# Designing a minibinder for rubrerythrin

The target is rubrerythrin from Gammaproteobacteria: MNAETDQTIATVGELLAHALELELESAERYRELADTMQVHNNPDVASLFHRLASYGDAHAREVKQRAAGLELPTIAPWDFKWTCPDAPESACAEDTHYLMNRCQALQLALHNETRGQLFYAGVAESAPDPDVRFIAAEMAAEEEQHVAMLQEWLAREQCRAEEPPEDLDPPNVSE

The starting binder: GPPPGYTPAAQIEDALTQYEQEMARFARKHAVYLESLEPGGPEWLEAQAKYQEVRAKIRARLEARLRRILAQ

Co-folded model of the target and the binder:
Amino acid sequence: MNAETDQTIATVGELLAHALELELESAERYRELADTMQVHNNPDVASLFHRLASYGDAHAREVKQRAAGLELPTIAPWDFKWTCPDAPESACAEDTHYLMNRCQALQLALHNETRGQLFYAGVAESAPDPDVRFIAAEMAAEEEQHVAMLQEWLAREQCRAEEPPEDLDPPNVSE
Amino acid sequence: GPPPGYTPAAQIEDALTQYEQEMARFARKHAVYLESLEPGGPEWLEAQAKYQEVRAKIRARLEARLRRILAQ
């Protein structure tokens, strides 16, 4: 009976409501990461994150345009389907102590883009409305490009995948 | 350990900045949601209570991080 966290999106308006906040938050997060990279003397990575923030802003504008004339549902901040059910203020990614570290910043970005891509891909495969499936597939393809870009940057920066956070204490218990 | 030259003072500054950013993102989403609700109604009150719970979680994460930095 309880289909918790399923990816069922029934209408274009519902999809666009979820997508709008996803793109706005993505752009906000990228600007935050860019500022951190700039402060810690990683200007090339900062520039990448600014570009990704600009892509998020452009996508949000496209979503608003598609939403023109539609009545979008109101979604509580803790109910967005692309977030983590246990920590809706985060995407199940933990804050890292060393986001000044370019590799951890790139890994966080990759994690966030991957969750976004999986959200859109799930909607594209399961939504009953073909218009919803089509729009979600377009958005999933755009997120895939960002995932690939971040994977390439991780390789270029010679970042090791997911090293345990061994620098201070055992992992944060609030995890 | 933290990279060389990443002093406790710099770590604290980053922690506070990240806390402020996280709070601001959540506050923006919450403000948009509140605009859709009848002020003082049951959903509005529930949303305000849930908002305070999330703020408490964000603050607790900052406090735990600061304790670790100060214990270095």

Every structure and binding change here is a computer prediction rather than a laboratory measurement.

## The first helix and the opening loop

Q: Round 1 pairs the binder mutations D14→S and R68→M. D14 hydrogen-bonds to target H40, and R68 rests against target N172. What would you expect?

A: Weaker predicted binding. S14 bonds to the backbone of target Y98 instead, M68 has no lasting partner, and the binder shifts, pulling its P2 and P3 off Y98. Losing the H40 bond may matter, but either mutation could be responsible.

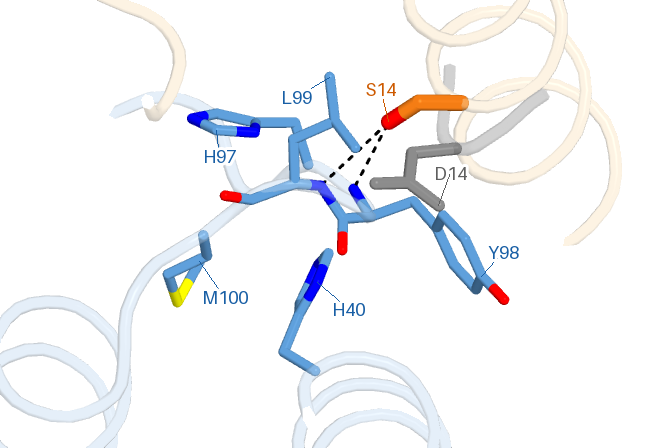
D14→S near target H40, Y98 and M100, with the old side chain gray, the new one orange and target residues blue. Only one of the repeated predictions is pictured each time, with dashes for its possible hydrogen bonds; only those that persist from model to model count as bonds in the text.

Q: Binder R25 lies against target E28 and R29 and forms a salt bridge with E32. Would R25→T count as affinity maturation?

A: No, predicted affinity falls sharply, and the binder cannot be placed reliably. Short, neutral threonine probably lacks the reach and charge to engage these glutamates.

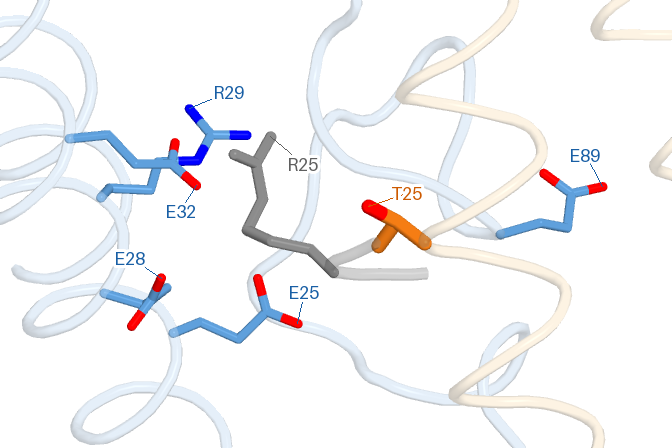
R25→T near target E25, E28, R29 and E32.

Q: Binder A10 has no stable contact, while Q21 leans on target E32. Should I prioritize A10→M with Q21→H?

A: Yes, predicted binding rises, and this pair joins the incumbent, the best design so far. M10 grazes target H40 and M100, H21 stays against E32, and binder R65 gains a salt bridge with target D95. Larger side chains may fit the surface better, though their contributions cannot be separated.

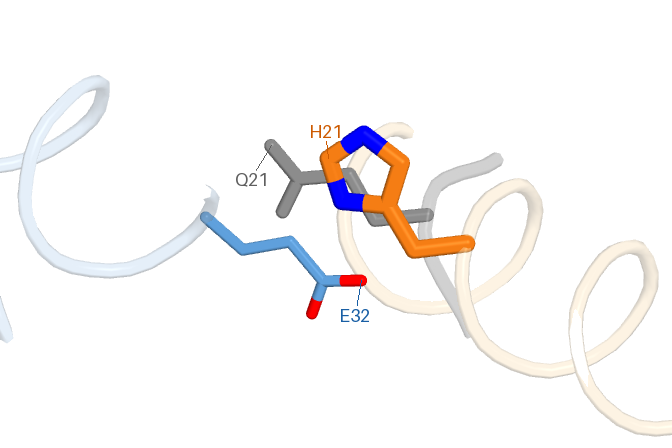
Q21→H beside target E32.

Q: Y6, in the binder's opening loop, nestles against target H40, Y98 and M100. Imagine changing only Y6→L. How would affinity compare?

A: It is predicted to be much lower. L6 merely brushes target L99, binder P2 and P3 leave Y98, and binder D14 loses its bond to H40. The broad aromatic ring seems to hold this whole patch together.

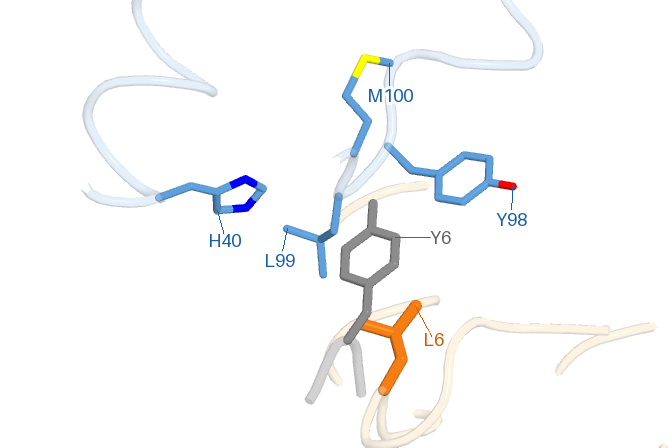
Y6→L near target H40, Y98, L99 and M100.

## The second helix

Q: In the incumbent, binder R68 has no consistent partner. Does R68→E outperform it?

A: No, it underperforms in the prediction. E68 skims target H97, the binder moves, and its R61 and R65 lose their salt bridges to target D95. Added negative charge may be unwelcome near this acidic loop.

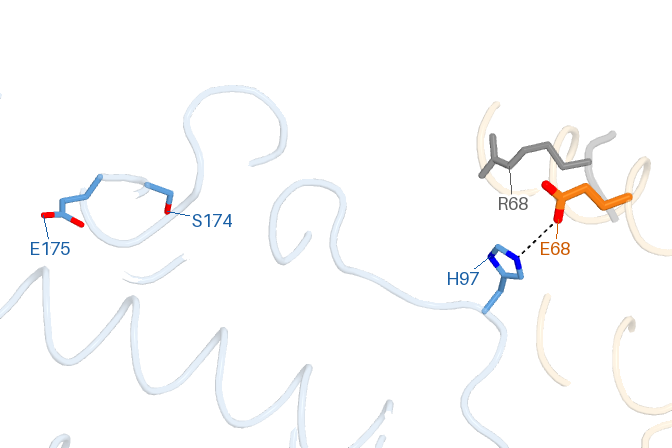
R68→E near target H97, S174 and E175.

Q: Binder I58 now makes no steady contact either. What would you expect from I58→K?

A: Stronger predicted binding, so the incumbent takes on K58. The lysine forms a salt bridge with target E89, and binder Y51 settles against target W78, although binder R65 loses its bridge to D95. A long, positive side chain plausibly suits the acidic surroundings better than isoleucine.

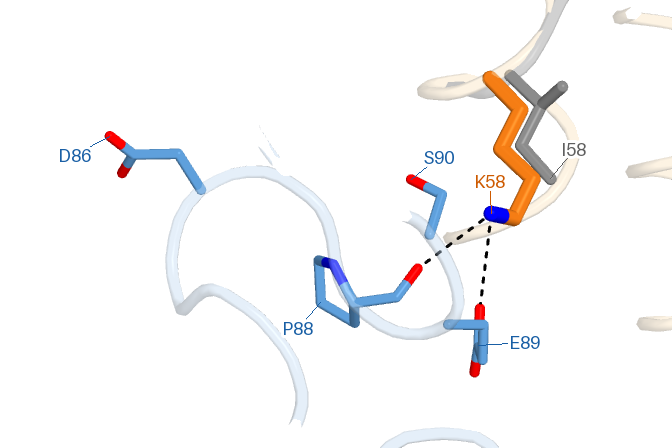
I58→K near target D86, P88, E89 and S90.

## Along both helices

Q: Binder H21 touches target E32, and binder R65 touches target D95. Would H21→N with R65→Y mature affinity?

A: No, modelled affinity erodes. N21 keeps the E32 contact, but Y65 lies against target Y98, and the binder shifts so that its P2, P3 and Y6 all leave that ring. The new tyrosine may compete with the opening loop.

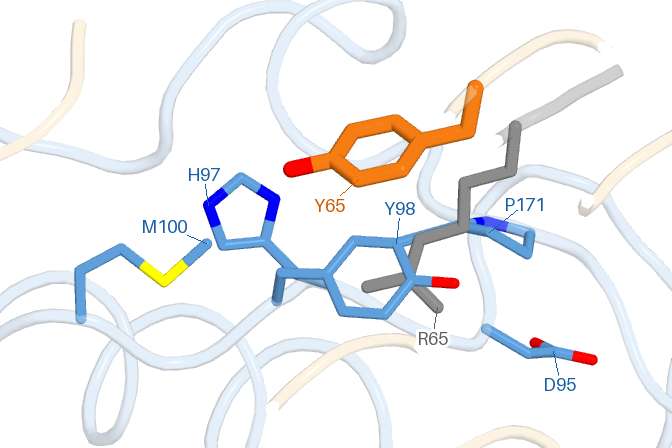
R65→Y near target D95, H97, Y98 and M100.

Q: Binder E22 sits near the like-charged target E94, and F26 rests on target P77, W78 and E89. Should I prioritize E22→D with F26→L?

A: Yes, computed binding improves, and both mutations are carried forward. D22 remains near E94 but forms a salt bridge with target R29, while binder K29 gains one with target E21. L26 only lightly touches P77. Better charge pairing may outweigh the lost packing, but neither mutation is tested alone.

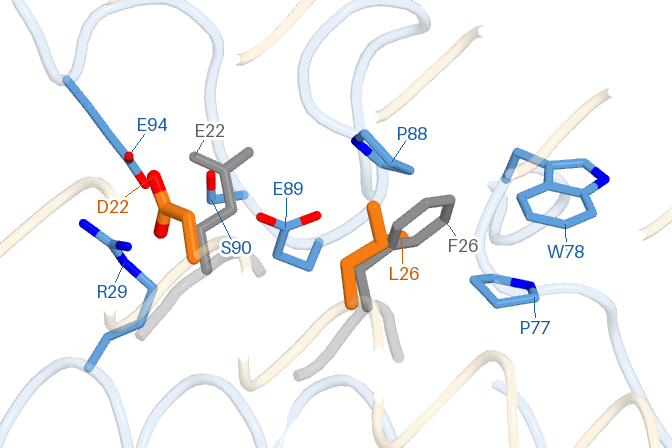
E22→D and F26→L near target R29, P77, W78, E89 and E94.

## The patch around target H40 and Y98

Q: Binder P4 grazes target M100, and R65 still lies against target D95. Imagine a version with P4→E and R65→Y. How would affinity compare?

A: The prediction puts it lower. E4 finds no stable partner, Y65 again meets target Y98, and binder P2, P3 and Y6 again lose it. The repetition casts suspicion on Y65, though it always arrives with another mutation.

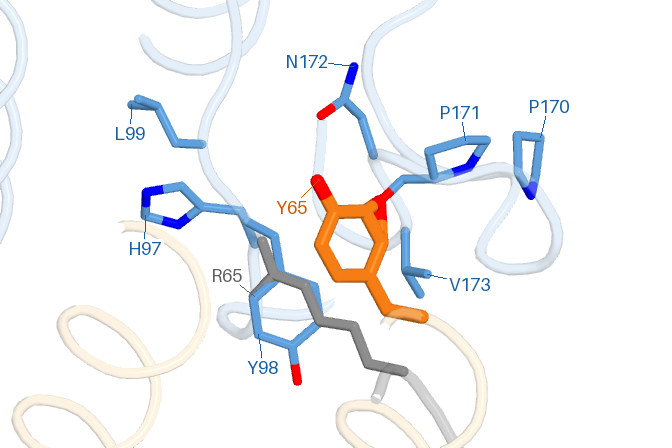
R65→Y near target H97, Y98, L99 and P171.

Q: Binder D14 both rests on and hydrogen-bonds to target H40. Does D14→G outperform the incumbent?

A: No, it is predicted to bind less well. G14 scarcely reaches target Y98, and the opening loop slides toward target L99. Like serine earlier, glycine loses the H40 bond, suggesting that aspartate helps fix the binder's position.

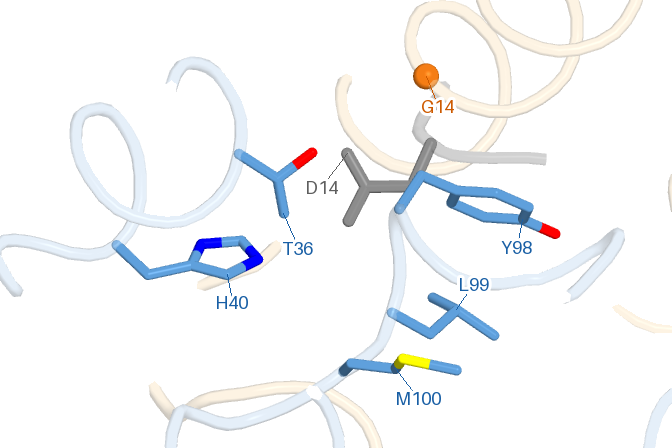
D14→G near target H40, Y98, L99 and M100.

## The opening loop and the middle of the first helix

Q: Binder P2 lies on target Y98, while R25 touches target E25 and forms salt bridges with E28 and E32. What would you expect from P2→A with R25→Q?

A: Much weaker predicted binding, with no dependable placement. Glutamine, like threonine, lacks the charge for those bridges, a likely cause, although losing the proline may contribute.

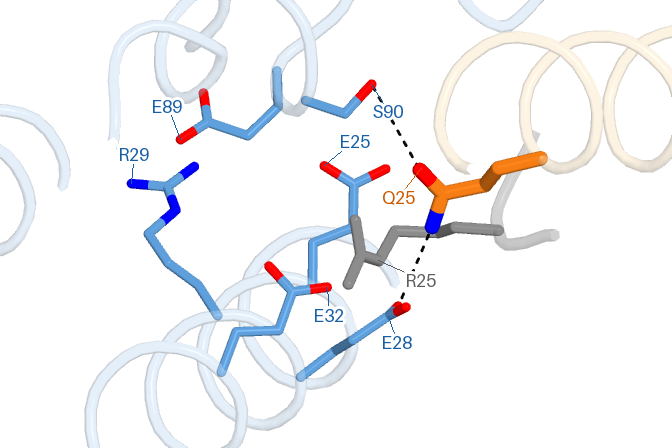
R25→Q near target E25, E28, R29 and E32.

Q: Binder D14 bonds to target H40, and binder R28 pairs with target E28. Is D14→P with R28→K affinity-maturing?

A: No, predicted affinity drops steeply, and the binding arrangement becomes uncertain. Lysine preserves the charge, whereas proline removes the H40 bond and can distort a helix, making it the likelier cause.

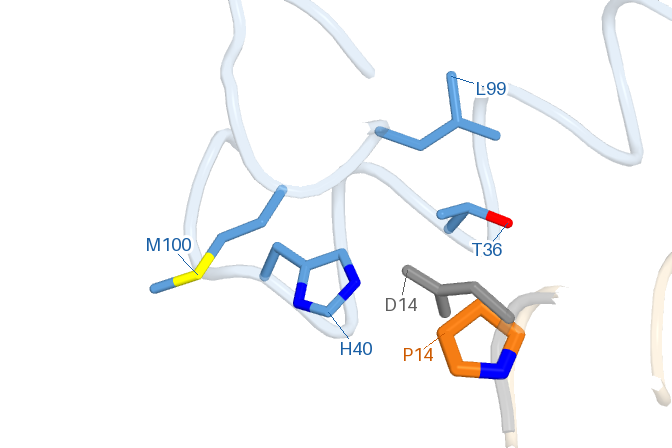
D14→P, laid onto the incumbent's pose, near target T36, H40, L99 and M100.

Q: Binder R25 bridges to target E28 and E32, and binder S36 touches target T74. Should I prioritize R25→Q with S36→A?

A: No, computed binding falls greatly, again without a trustworthy pose. The effect of A36 is unresolved, but every replacement of R25 ends this way, pointing to a need for its long, positive side chain.

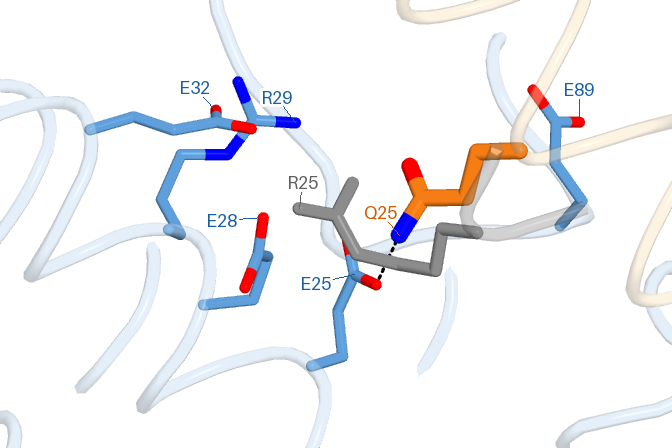
R25→Q beside target E25, E28, R29 and E32.

## The target loop from D95 to M100

Q: Binder Q11 brushes target Y98, and R61 forms a salt bridge with target D95. Imagine Q11→S with R61→M. How would affinity compare?

A: It is modelled as far lower. S11 meets target M100, M61 has no lasting contact, and the binder shifts, taking its opening loop off Y98. Uncharged methionine cannot keep the D95 bridge, a plausible cause that this pair does not isolate.

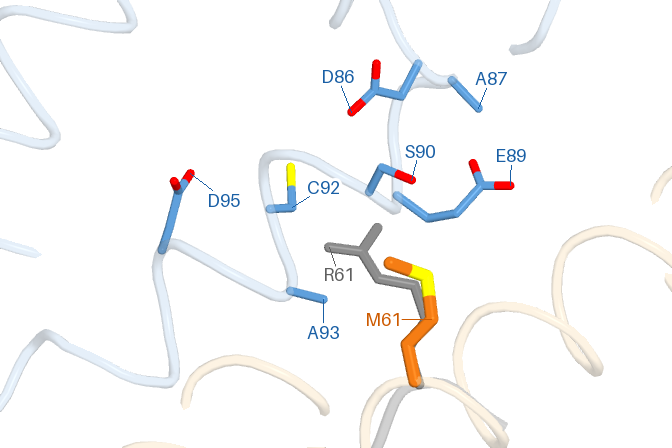
R61→M near target D86, E89, C92 and D95.

Q: Binder P2 rests on target Y98, and R68 just reaches target D95. Does P2→A with R68→E outperform the incumbent?

A: No, predicted binding is far weaker. Neither new residue holds a contact, and as the binder moves, its P3 leaves Y98 and its R65 leaves D95. R68→E alone set back an earlier incumbent, and losing proline's contact with the ring may add to the damage.

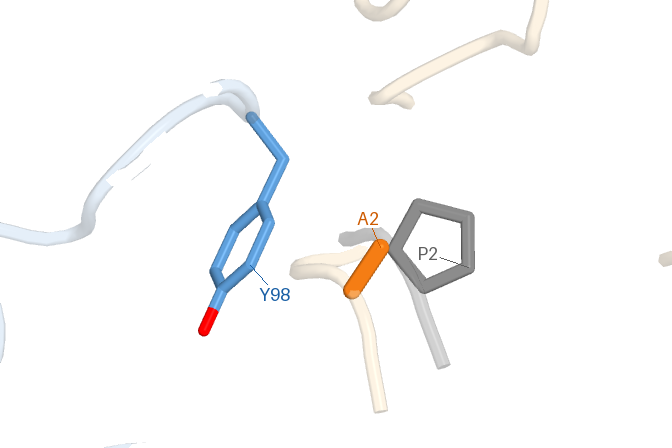
P2→A beside target Y98.

## What the predictions favor

The best design comes from round 8 and carries A10→M, Q21→H, E22→D, F26→L and I58→K. It has a confidently modelled interface and much stronger predicted binding than the start.

Its sequence: GPPPGYTPAMQIEDALTQYEHDMARLARKHAVYLESLEPGGPEWLEAQAKYQEVRAKKRARLEARLRRILAQ

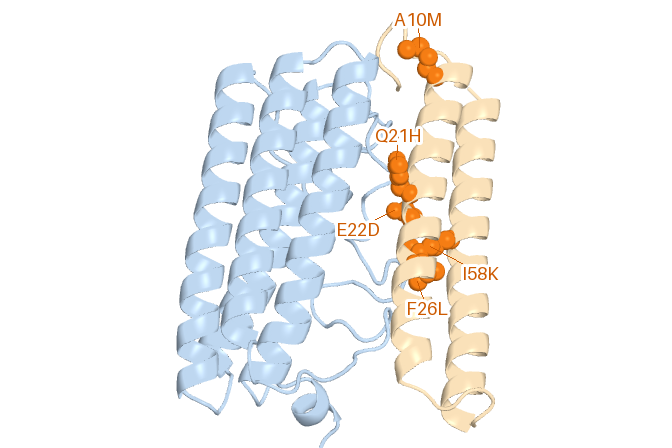
The final complex, with the target pale blue, the binder pale orange and side chains that differ from the start as orange spheres.

The predictions favor rings against target Y98, supplied by binder P2, P3 and especially Y6, with binder D14 hydrogen-bonding to target H40. They favor long, positive side chains facing the target's acids: above all binder R25 at E28 and E32, supported by R28 at E28, K29 at E21 and E25, and R61 at D95. Binder K58 is also favored, although its bridge to target E89 does not persist in the final model. Binder M10, H21, D22 and L26 are supported only in their pairs. Binder Y33 covers target T74 through P77, and A47, K50 and Y51 meet target W78, but these positions are untested.

On this computed evidence, avoid neutral replacements for binder R25, leucine at 6, loss of aspartate at 14 and glutamate at 68. Be wary of tyrosine at 65, or any mutation that draws the opening loop away from target Y98.